# Reading an antibody interface against a clan AA aspartic protease

The starting design is an antibody Fv modelled against a clan AA aspartic protease from Candidatus Gottesmanbacteria. All structures and binding effects here come from computation, not experiment.

Target: MIYLSASHHPHAKVHVKFNNTWSTVDCLIDTGFSSGIALPVKYLSLINERAKWRQSFELADGSLVELDVYKLSIRYADKTKIVSAIFSQGKDALLGVEFLDGYSLFLDLKNYKVSLS

Starting design: VH: QVQLVESGGGVVQPGRSLRLSCASSGFTFIYGSMHWVRQPPGKGLEWVAFISISGRFKYYSDSVKGRFTISRDNSKNTVYLQMNSLRAEDTALYYCAREGGHEFFTANMDYWGQGTLVTVSS VL: EIVLTQSPSSLSASVQDRVTITCRASQVIKRSLAWFQQKPGKAPKLLIYAASKLQSGVPSRFRGSGSGTDFTLTISSLQPEDFATYYCQQILNSQRTFGGGTKVDIK

Folding the sequences together gives this model.
């Protein structure tokens, strides 16, 4: 499911595989985020997967932070992708360009419409 | 209510080994990368070792690489430093430190223990 | 490893003085620098991260500046509780190397 929030930010509900269980996660669509998904750190306890590598990310304040990167399966609209995932202190889950690649994202803030196909 | 408590320090001869422990409480241990930092008496801070949240990634200063091993046991909320082939220059107060709050990511070393003293002498 | 060169190694100052401490990195680290304060017998305390961001609870008289390779910690009006040793630390990567320290003593 894809929708605009009350503040007009695009959101998608996707299924994320935690261990052997698929869970629905409501994500902010963020075309400025290069990886697949960023999850609130509370979800880290739900996975048995080990981090695959470490990667530097530039923050808005111009500093770099090095983070563990995971691979997670995400399902949307009967498609499943394995994407890079990081865990953050933020409350929102983010969907990034790595996930969105291969979809057409339509955002119309004049008519308040959003689609991901 | 975050607390880090180091233990396992003592006096040892050169060439011997010690294992340090850092027990943590009052925060969710698995959400923080951990460091060892040492301070020789009367001298400055020297970063020693890092272990990532998952325990998979470990880095060492050049002065200890090949001799020291960092590990973590998340079920016990504890980080270890195995120190082999100890030298006189390893004499220091050893702190453990945890990465804590950046607004969106864990990054800053804002939680420290009080240290455990290691003395390497003949 | 990234080497941080801190200067001066020590200084003497009076209460109300403006104090300036510098830190130079051996390579470009953008804004990935932290400043710590350490009092005798105590663990270090984080003051500043991301070159210029004050840690919660740190007085506004502390100011960090700089980017790239050259960084400065300034105390605009030194207070009695500020007599301590100050360290810079690079946070570009997980090998969190420190500068050599600057001891600030009462004049």
């Amino acid at each position: 499911m894809i929708y605009l929030s009350a503040s007009h930010h695009p959101h998608a509900k996707v299924h994320v595989k935690f261990n052997n269980t698929w869970s629905t996660v409501d994500c902010l669509i963020d075309t400025g985020f290069s990886s697949g998904i960023a999850l609130p750190v509370k979800y880290l306890s739900l996975i048995n997967e080990r981090a695959k590598w470490r990667q530097s990310f530039e923050l808005a304040d111009g500093s770099l932070v090095e983070l563990d990167v995971y691979k997670l399966s995400i399902r949307y609209a009967d498609k499943t992708k394995i994407v890079s995932a990081i865990f953050s202190q933020g409350k929102d889950a983010l969907l990034g360009v790595e996930f969105l690649d291969g979809y057409s994202l339509f955002l119309d803030l004049k008519n308040y419409k959003v689609s991901l196909s | 209510q975050v607390q880090l408590v180091e233990s396992g320090g003592g006096v040892v001869q050169p060439g011997r080994s010690l294992r340090l422990s850092c027990a943590s409480s009052g925060f969710t241990f698995i959400y923080g990368s951990m460091h060892w930092v040492r301070q020789p008496p009367g001298k400055g801070l020297e970063w020693v070792a890092f272990i990532s949240i998952s325990g998979r990634f470990k880095y060492y200063s050049d002065s200890v690489k090949g001799r020291f091993t960092i590990s973590r046991d998340n079920s016990k909320n504890t980080v270890y430093l195995q120190m082999n082939s100890l030298r006189a220059e390893d004499t220091a107060l050893y702190y453990c430190a945890r990465e804590g709050g950046h607004e969106f990511f864990t990054a800053n070393m804002d939680y420290w223990g009080q240290g455990t003293l290691v003395t390497v002498s003949s | 490893e990234i080497v941080l060169t801190q200067s001066p190694s020590s200084l003497s100052a009076s209460v109300q003085d403006r104090v300036t401490i510098t830190c130079r990195a051996s390579q470009v680290i953008k804004r990935s620098l932290a400043w710590f304060q350490q009092k005798p017998g105590k663990a270090p305390k984080l003051l500043i991260y991301a070159a210029s961001k004050l840690q919660s609870g740190v007085p506004s008289r502390f100011r960090g500046s700089g980017s790239g390779t050259d960084f400065t910690l300034t105390i605009s009006s030194l207070q009695p509780e500020d007599f301590a040793t100050y360290y810079c630390q690079q946070i570009l990567n997980s090998q969190r190397t420190f500068g050599g320290g600057t001891k600030v003593d009462i004049k």

Numbering is sequential along each chain. Binder residues are marked heavy or light; unmarked residues are the target's.

CDR-H1 rests on the helix around Val41 and Ser45, CDR-H2 on Ala51 to Arg54, and CDR-H3 near Leu59 and Ser88. The light chain meets the stretch from Glu58 to Glu66. Each mutant is compared with the reference, the best design so far.

## Heavy F50L, R56K, F57L and H102L

Heavy Phe50 and Phe57 pack on Arg54, heavy Arg56 hydrogen-bonds to Ala51's backbone, and heavy His102 to Asp61. Would you expect these edits to destabilise the complex?

Result: Yes, it is predicted to be greatly destabilised. No reliable pose emerges. Losing both rings over Arg54 may matter, but the edits cannot be separated.

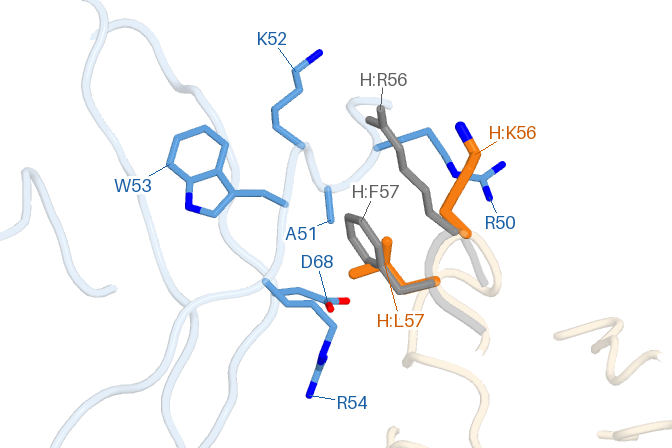
Heavy F57L and R56K laid onto the earlier pose near Ala51 to Arg54, with old side chains gray, new ones orange and target residues blue. Throughout, dashed lines are the polar contacts of just the one model drawn; some don't hold up in repeat predictions, and the text doesn't count them.

## Heavy G55Q and F57M

Heavy Gly55 grazes Arg50, while heavy Phe57 covers Ala51, Trp53 and Arg54. Would this mutant outcompete the reference?

Result: No, it is expected to lose badly. Its placement is uncertain. Methionine may replace a flat ring poorly, or the loop may need glycine's flexibility.

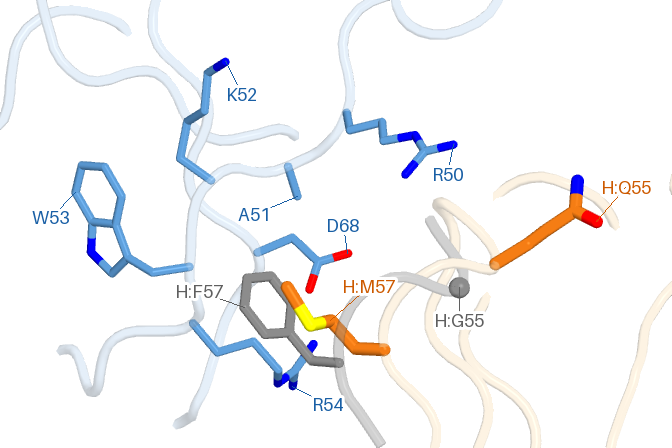
Heavy F57M and G55Q near Arg50, Trp53 and Arg54.

## Heavy R56D and T106Y

Heavy Arg56 lies against Ala51 and Lys52, and heavy Thr106 against Gln89. Is this mutant a better, worse or equal binder?

Result: Better, by prediction, so it becomes the reference. Heavy Asp56 forms a salt bridge with Arg50, while heavy Tyr106 finds no lasting contact. Light Lys53 pairs with Asp61, and heavy Ser54 loses its bond to Asp68. An acid plausibly suits this basic patch, though neither edit is tested alone.

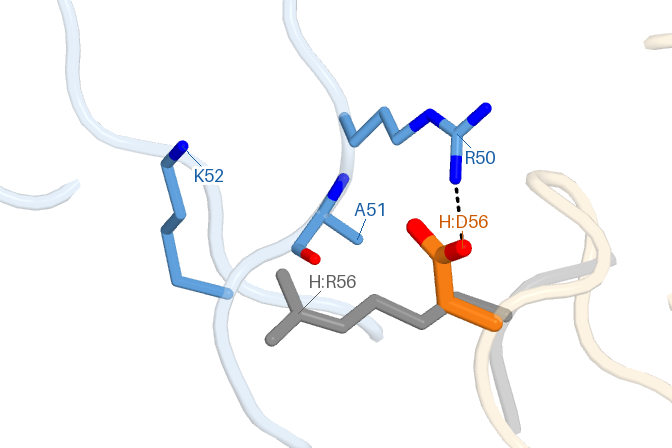
Heavy R56D beside Arg50, Ala51 and Lys52.

## Heavy E103F and light S94I

Heavy Glu103 brushes Gln89, and light Ser94 hydrogen-bonds to Arg54 and Glu66. Do these edits undermine what the reference does well?

Result: Yes, severely, in the model. No dependable pose is found. Isoleucine lacks a hydroxyl for those charged partners, which may contribute.

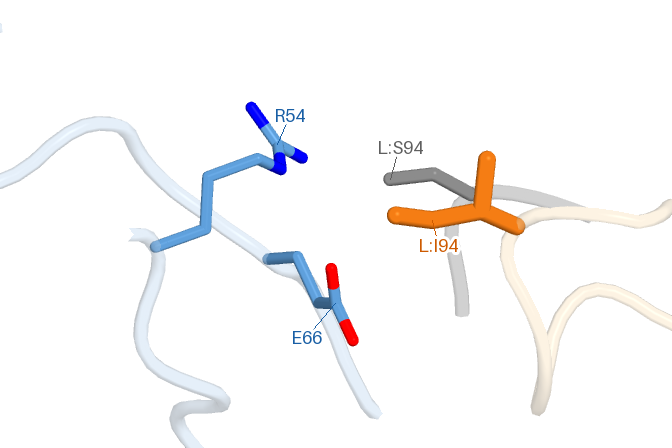
Light S94I beside Arg54 and Glu66.

## Heavy I30M, G32Y and H102T, with light L92V

Heavy Ile30 touches Ser45 and light Leu92 touches Leu64; heavy Gly32 and His102 now have no steady partner. Suppose these edits were present: would binding be poorer?

Result: No, it is predicted to improve, and all four carry forward. Heavy Met30 reaches Leu44 as well as Ser45, and heavy Tyr32 packs on Gln89. Light Val92 keeps Leu64, and heavy Thr102 stays unengaged. Broader CDR-H1 packing may explain the gain.

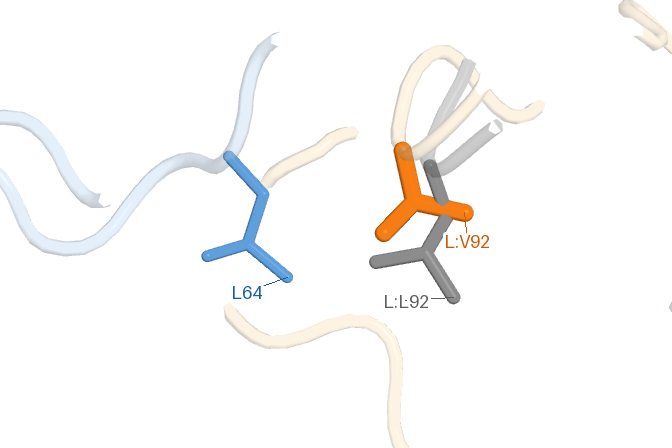
Light L92V against Leu64.

## Light K30E and V92W

Light Lys30 forms a salt bridge with Glu58 and, like light Val92, packs on Leu64. Would you expect these edits to destabilise the complex?

Result: Yes, it is likely much less stable. The model cannot place the binder reliably. Glutamate would repel Glu58, and tryptophan may crowd Leu64.

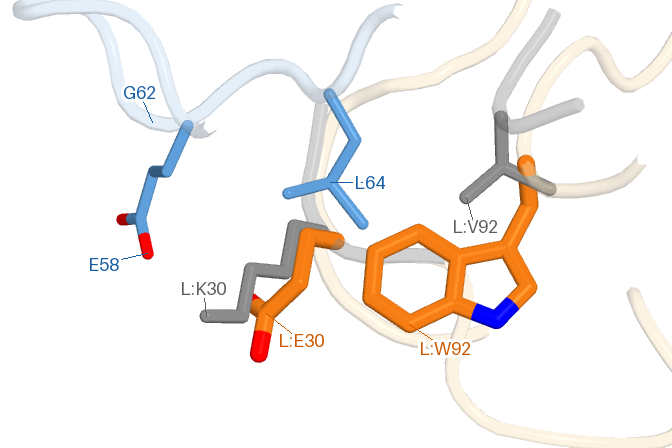
Light V92W and K30E laid onto the earlier pose near Glu58 and Leu64.

## Heavy M30Y and light S32M

Heavy Met30 rests on Leu44 and Ser45, and light Ser32 hydrogen-bonds to Leu64's backbone. Would this mutant outcompete the reference?

Result: No, it is predicted to fall far behind. Its pose is unresolved. Both replacements are bulkier and methionine gives up the hydroxyl, so crowding or a lost bond could be responsible.

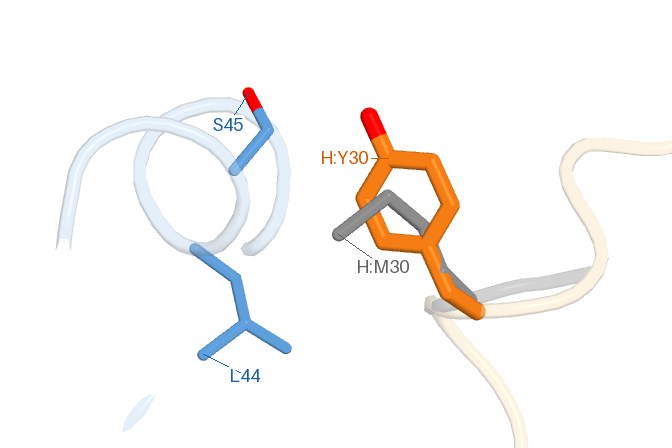
Heavy M30Y beside Leu44 and Ser45.

## Heavy Y32D and F104L

Heavy Tyr32 packs on Gln89. Heavy Phe104 covers Ser88, Gly90 and Leu94 and makes a backbone bond with Gln89. Is this mutant better, worse or the same?

Result: Worse, as computed. Heavy Asp32 hydrogen-bonds to Gln89, but heavy Leu104 retains only Ser88. The new bond apparently cannot repay the lost contacts.

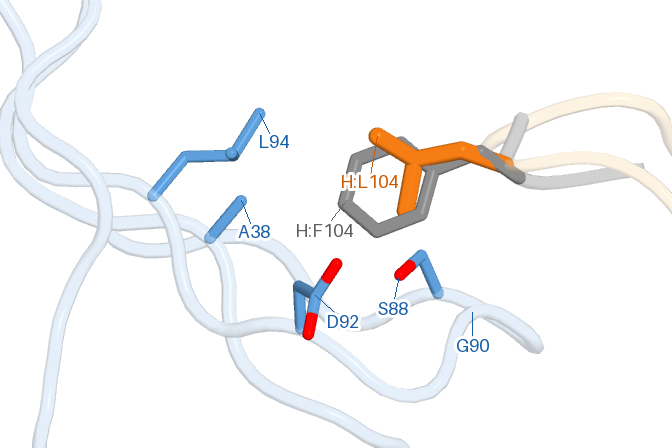
Heavy F104L near Ser88, Gly90 and Leu94.

## Heavy I53L and F104Q

Heavy Ile53 touches Leu44, and heavy Phe104 still spans Ser88, Gly90 and Leu94. Do these edits undermine the reference's binding?

Result: No, the mutant is predicted to roughly keep pace, and the reference stays. Heavy Leu53 keeps Leu44, while heavy Gln104 hydrogen-bonds to Ser88 and packs on Gly90. A polar bond may offset the ring's loss.

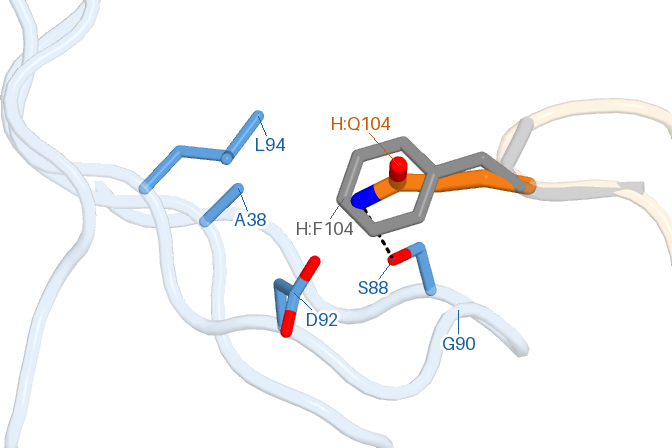
Heavy F104Q near Ser88, Gly90 and Leu94.

## Heavy Y31R and F105D

Heavy Tyr31 covers Val41, Lys42 and Leu44. Heavy Phe105 sits among Ala38, Leu59, Leu67, Ile86 and Ser88. With these edits, would binding be poorer?

Result: Yes, it is expected to be far poorer. Heavy Arg31 loses Leu44. Heavy Asp105 keeps only Ser88, adding a bond to Gln89's backbone, and neighbouring contacts loosen. Charges probably suit these largely hydrophobic surfaces badly.

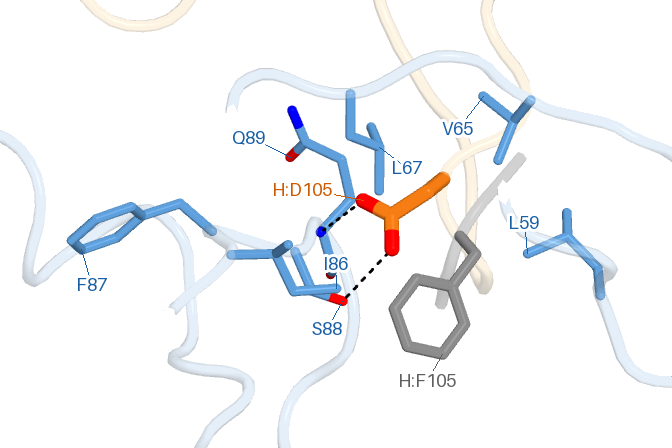
Heavy F105D near Leu59, Leu67, Ile86 and Ser88.

## Heavy Y31S and A107I

Besides covering the helix, heavy Tyr31 makes a backbone bond to Gln89. Heavy Ala107 skims Val65. Would you expect these edits to destabilise the complex?

Result: Yes, it is likely destabilised. Heavy Ile107 packs on Val65, but heavy Ser31 holds only Val41. Serine seems too small to cover the helix.

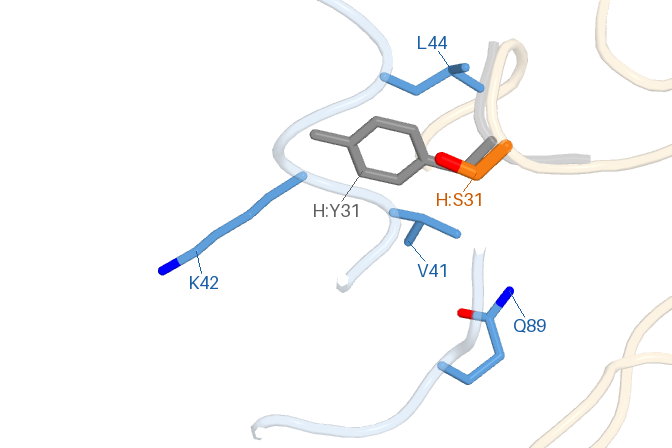
Heavy Y31S near Val41, Lys42, Leu44 and Gln89.

## Light I91V and S94P

Light Ile91 grazes Leu64, and light Ser94 bonds to Arg54 and Glu66. Would this mutant outcompete the reference?

Result: No, it would plausibly lose. Light Val91 still grazes Leu64, but light Val92 slips off it, and light Pro94 merely packs on Glu66. Proline has neither hydroxyl nor backbone NH, probably explaining the vanished bonds.

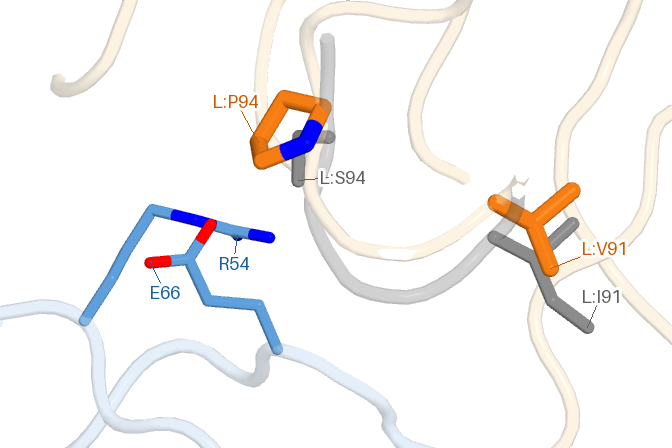
Light S94P and I91V, with Arg54 and Glu66.

## Heavy F29L and F104Q

Heavy Phe29 has no steady target contact, while heavy Phe104 covers Ser88, Gly90 and Leu94. Is this mutant better, worse or the same?

Result: Better, in the model, and it becomes the reference. Heavy Gln104 again engages Ser88 and Gly90, while heavy Leu29 stays off the target. The contacts do not explain why this pairing surpasses the one with heavy I53L; loop shape may differ.

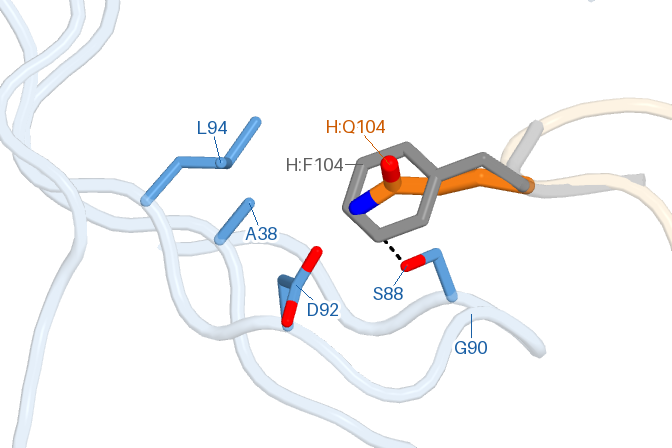
Heavy F104Q near Ser88, Gly90 and Asp92.

## Heavy K58E and A107V

Neither heavy Lys58 nor heavy Ala107 steadily touches the reference's target surface. Do these edits undermine its binding?

Result: No, they are predicted to build on it, and both are kept. Heavy Glu58 has no lasting partner, and heavy Val107 just reaches Val65. Contacts explain little, though added negative charge might suit the basic patch facing CDR-H2.

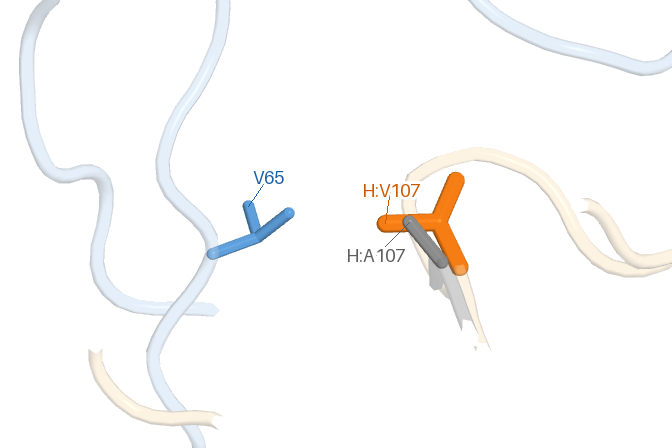
Heavy A107V beside Val65.

## Heavy Y31N, S52R and G101Y, with light S94W

Heavy Tyr31 covers the helix, heavy Ser52 bonds to Asp68, heavy Gly101 brushes Gln89, and light Ser94 bonds to Arg54 and Glu66. Suppose these edits were present: would binding be poorer?

Result: Yes, far poorer by prediction, so the reference stands. No trustworthy pose remains. Losing a ring while enlarging several small residues may disrupt the fit in multiple places.

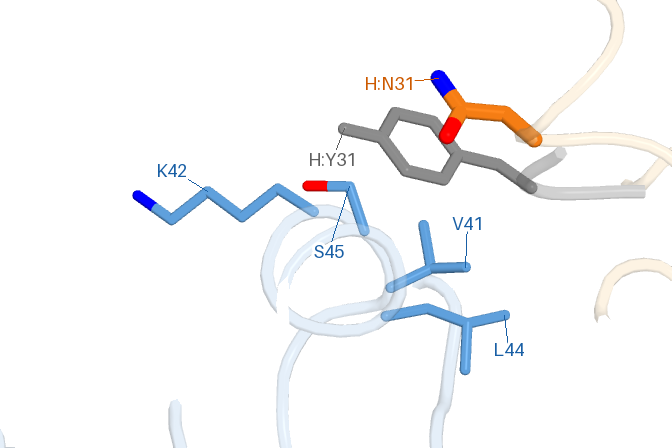
Heavy Y31N near Val41, Lys42 and Leu44.

## What this target wants

The best design carries heavy F29L, I30M, G32Y, R56D, K58E, H102T, F104Q, T106Y and A107V, plus light L92V. It is predicted to bind far better than the start, with a confidently modelled interface.

Final design: VH: QVQLVESGGGVVQPGRSLRLSCASSGFTLMYYSMHWVRQPPGKGLEWVAFISISGDFEYYSDSVKGRFTISRDNSKNTVYLQMNSLRAEDTALYYCAREGGTEQFYVNMDYWGQGTLVTVSS VL: EIVLTQSPSSLSASVQDRVTITCRASQVIKRSLAWFQQKPGKAPKLLIYAASKLQSGVPSRFRGSGSGTDFTLTISSLQPEDFATYYCQQIVNSQRTFGGGTKVDIK

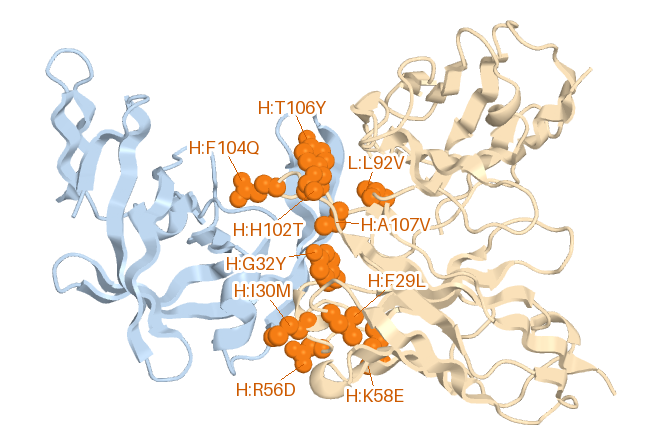
The final complex, with the target pale blue, the binder pale orange and changed side chains as orange spheres.

Because edits came in groups, individual preferences are inferences. The predictions favor aromatic rings at heavy 31 on the Val41 helix, heavy 50 and 57 over Arg54, and heavy 105 among Leu59, Ile86 and Leu94. Heavy Met30, Tyr32 and Tyr106 extend the packing, with the last ultimately reaching Leu59 and Asp61.

They also favor complementary charges: an acid at heavy 56 for Arg50 and a base at light 30 for Glu58. Small hydroxyl side chains suit heavy 52 and 54 at Asp68, light 32 at Leu64's backbone, and light 94 at Arg54 and Glu66. Heavy 104 accommodates glutamine, which bonds to Ser88 and Asp92's backbone.

The predictions argue against shrinking or charging the aromatic anchors, placing an acid opposite Glu58, and replacing the hydrogen-bonding serines with bulky residues or proline.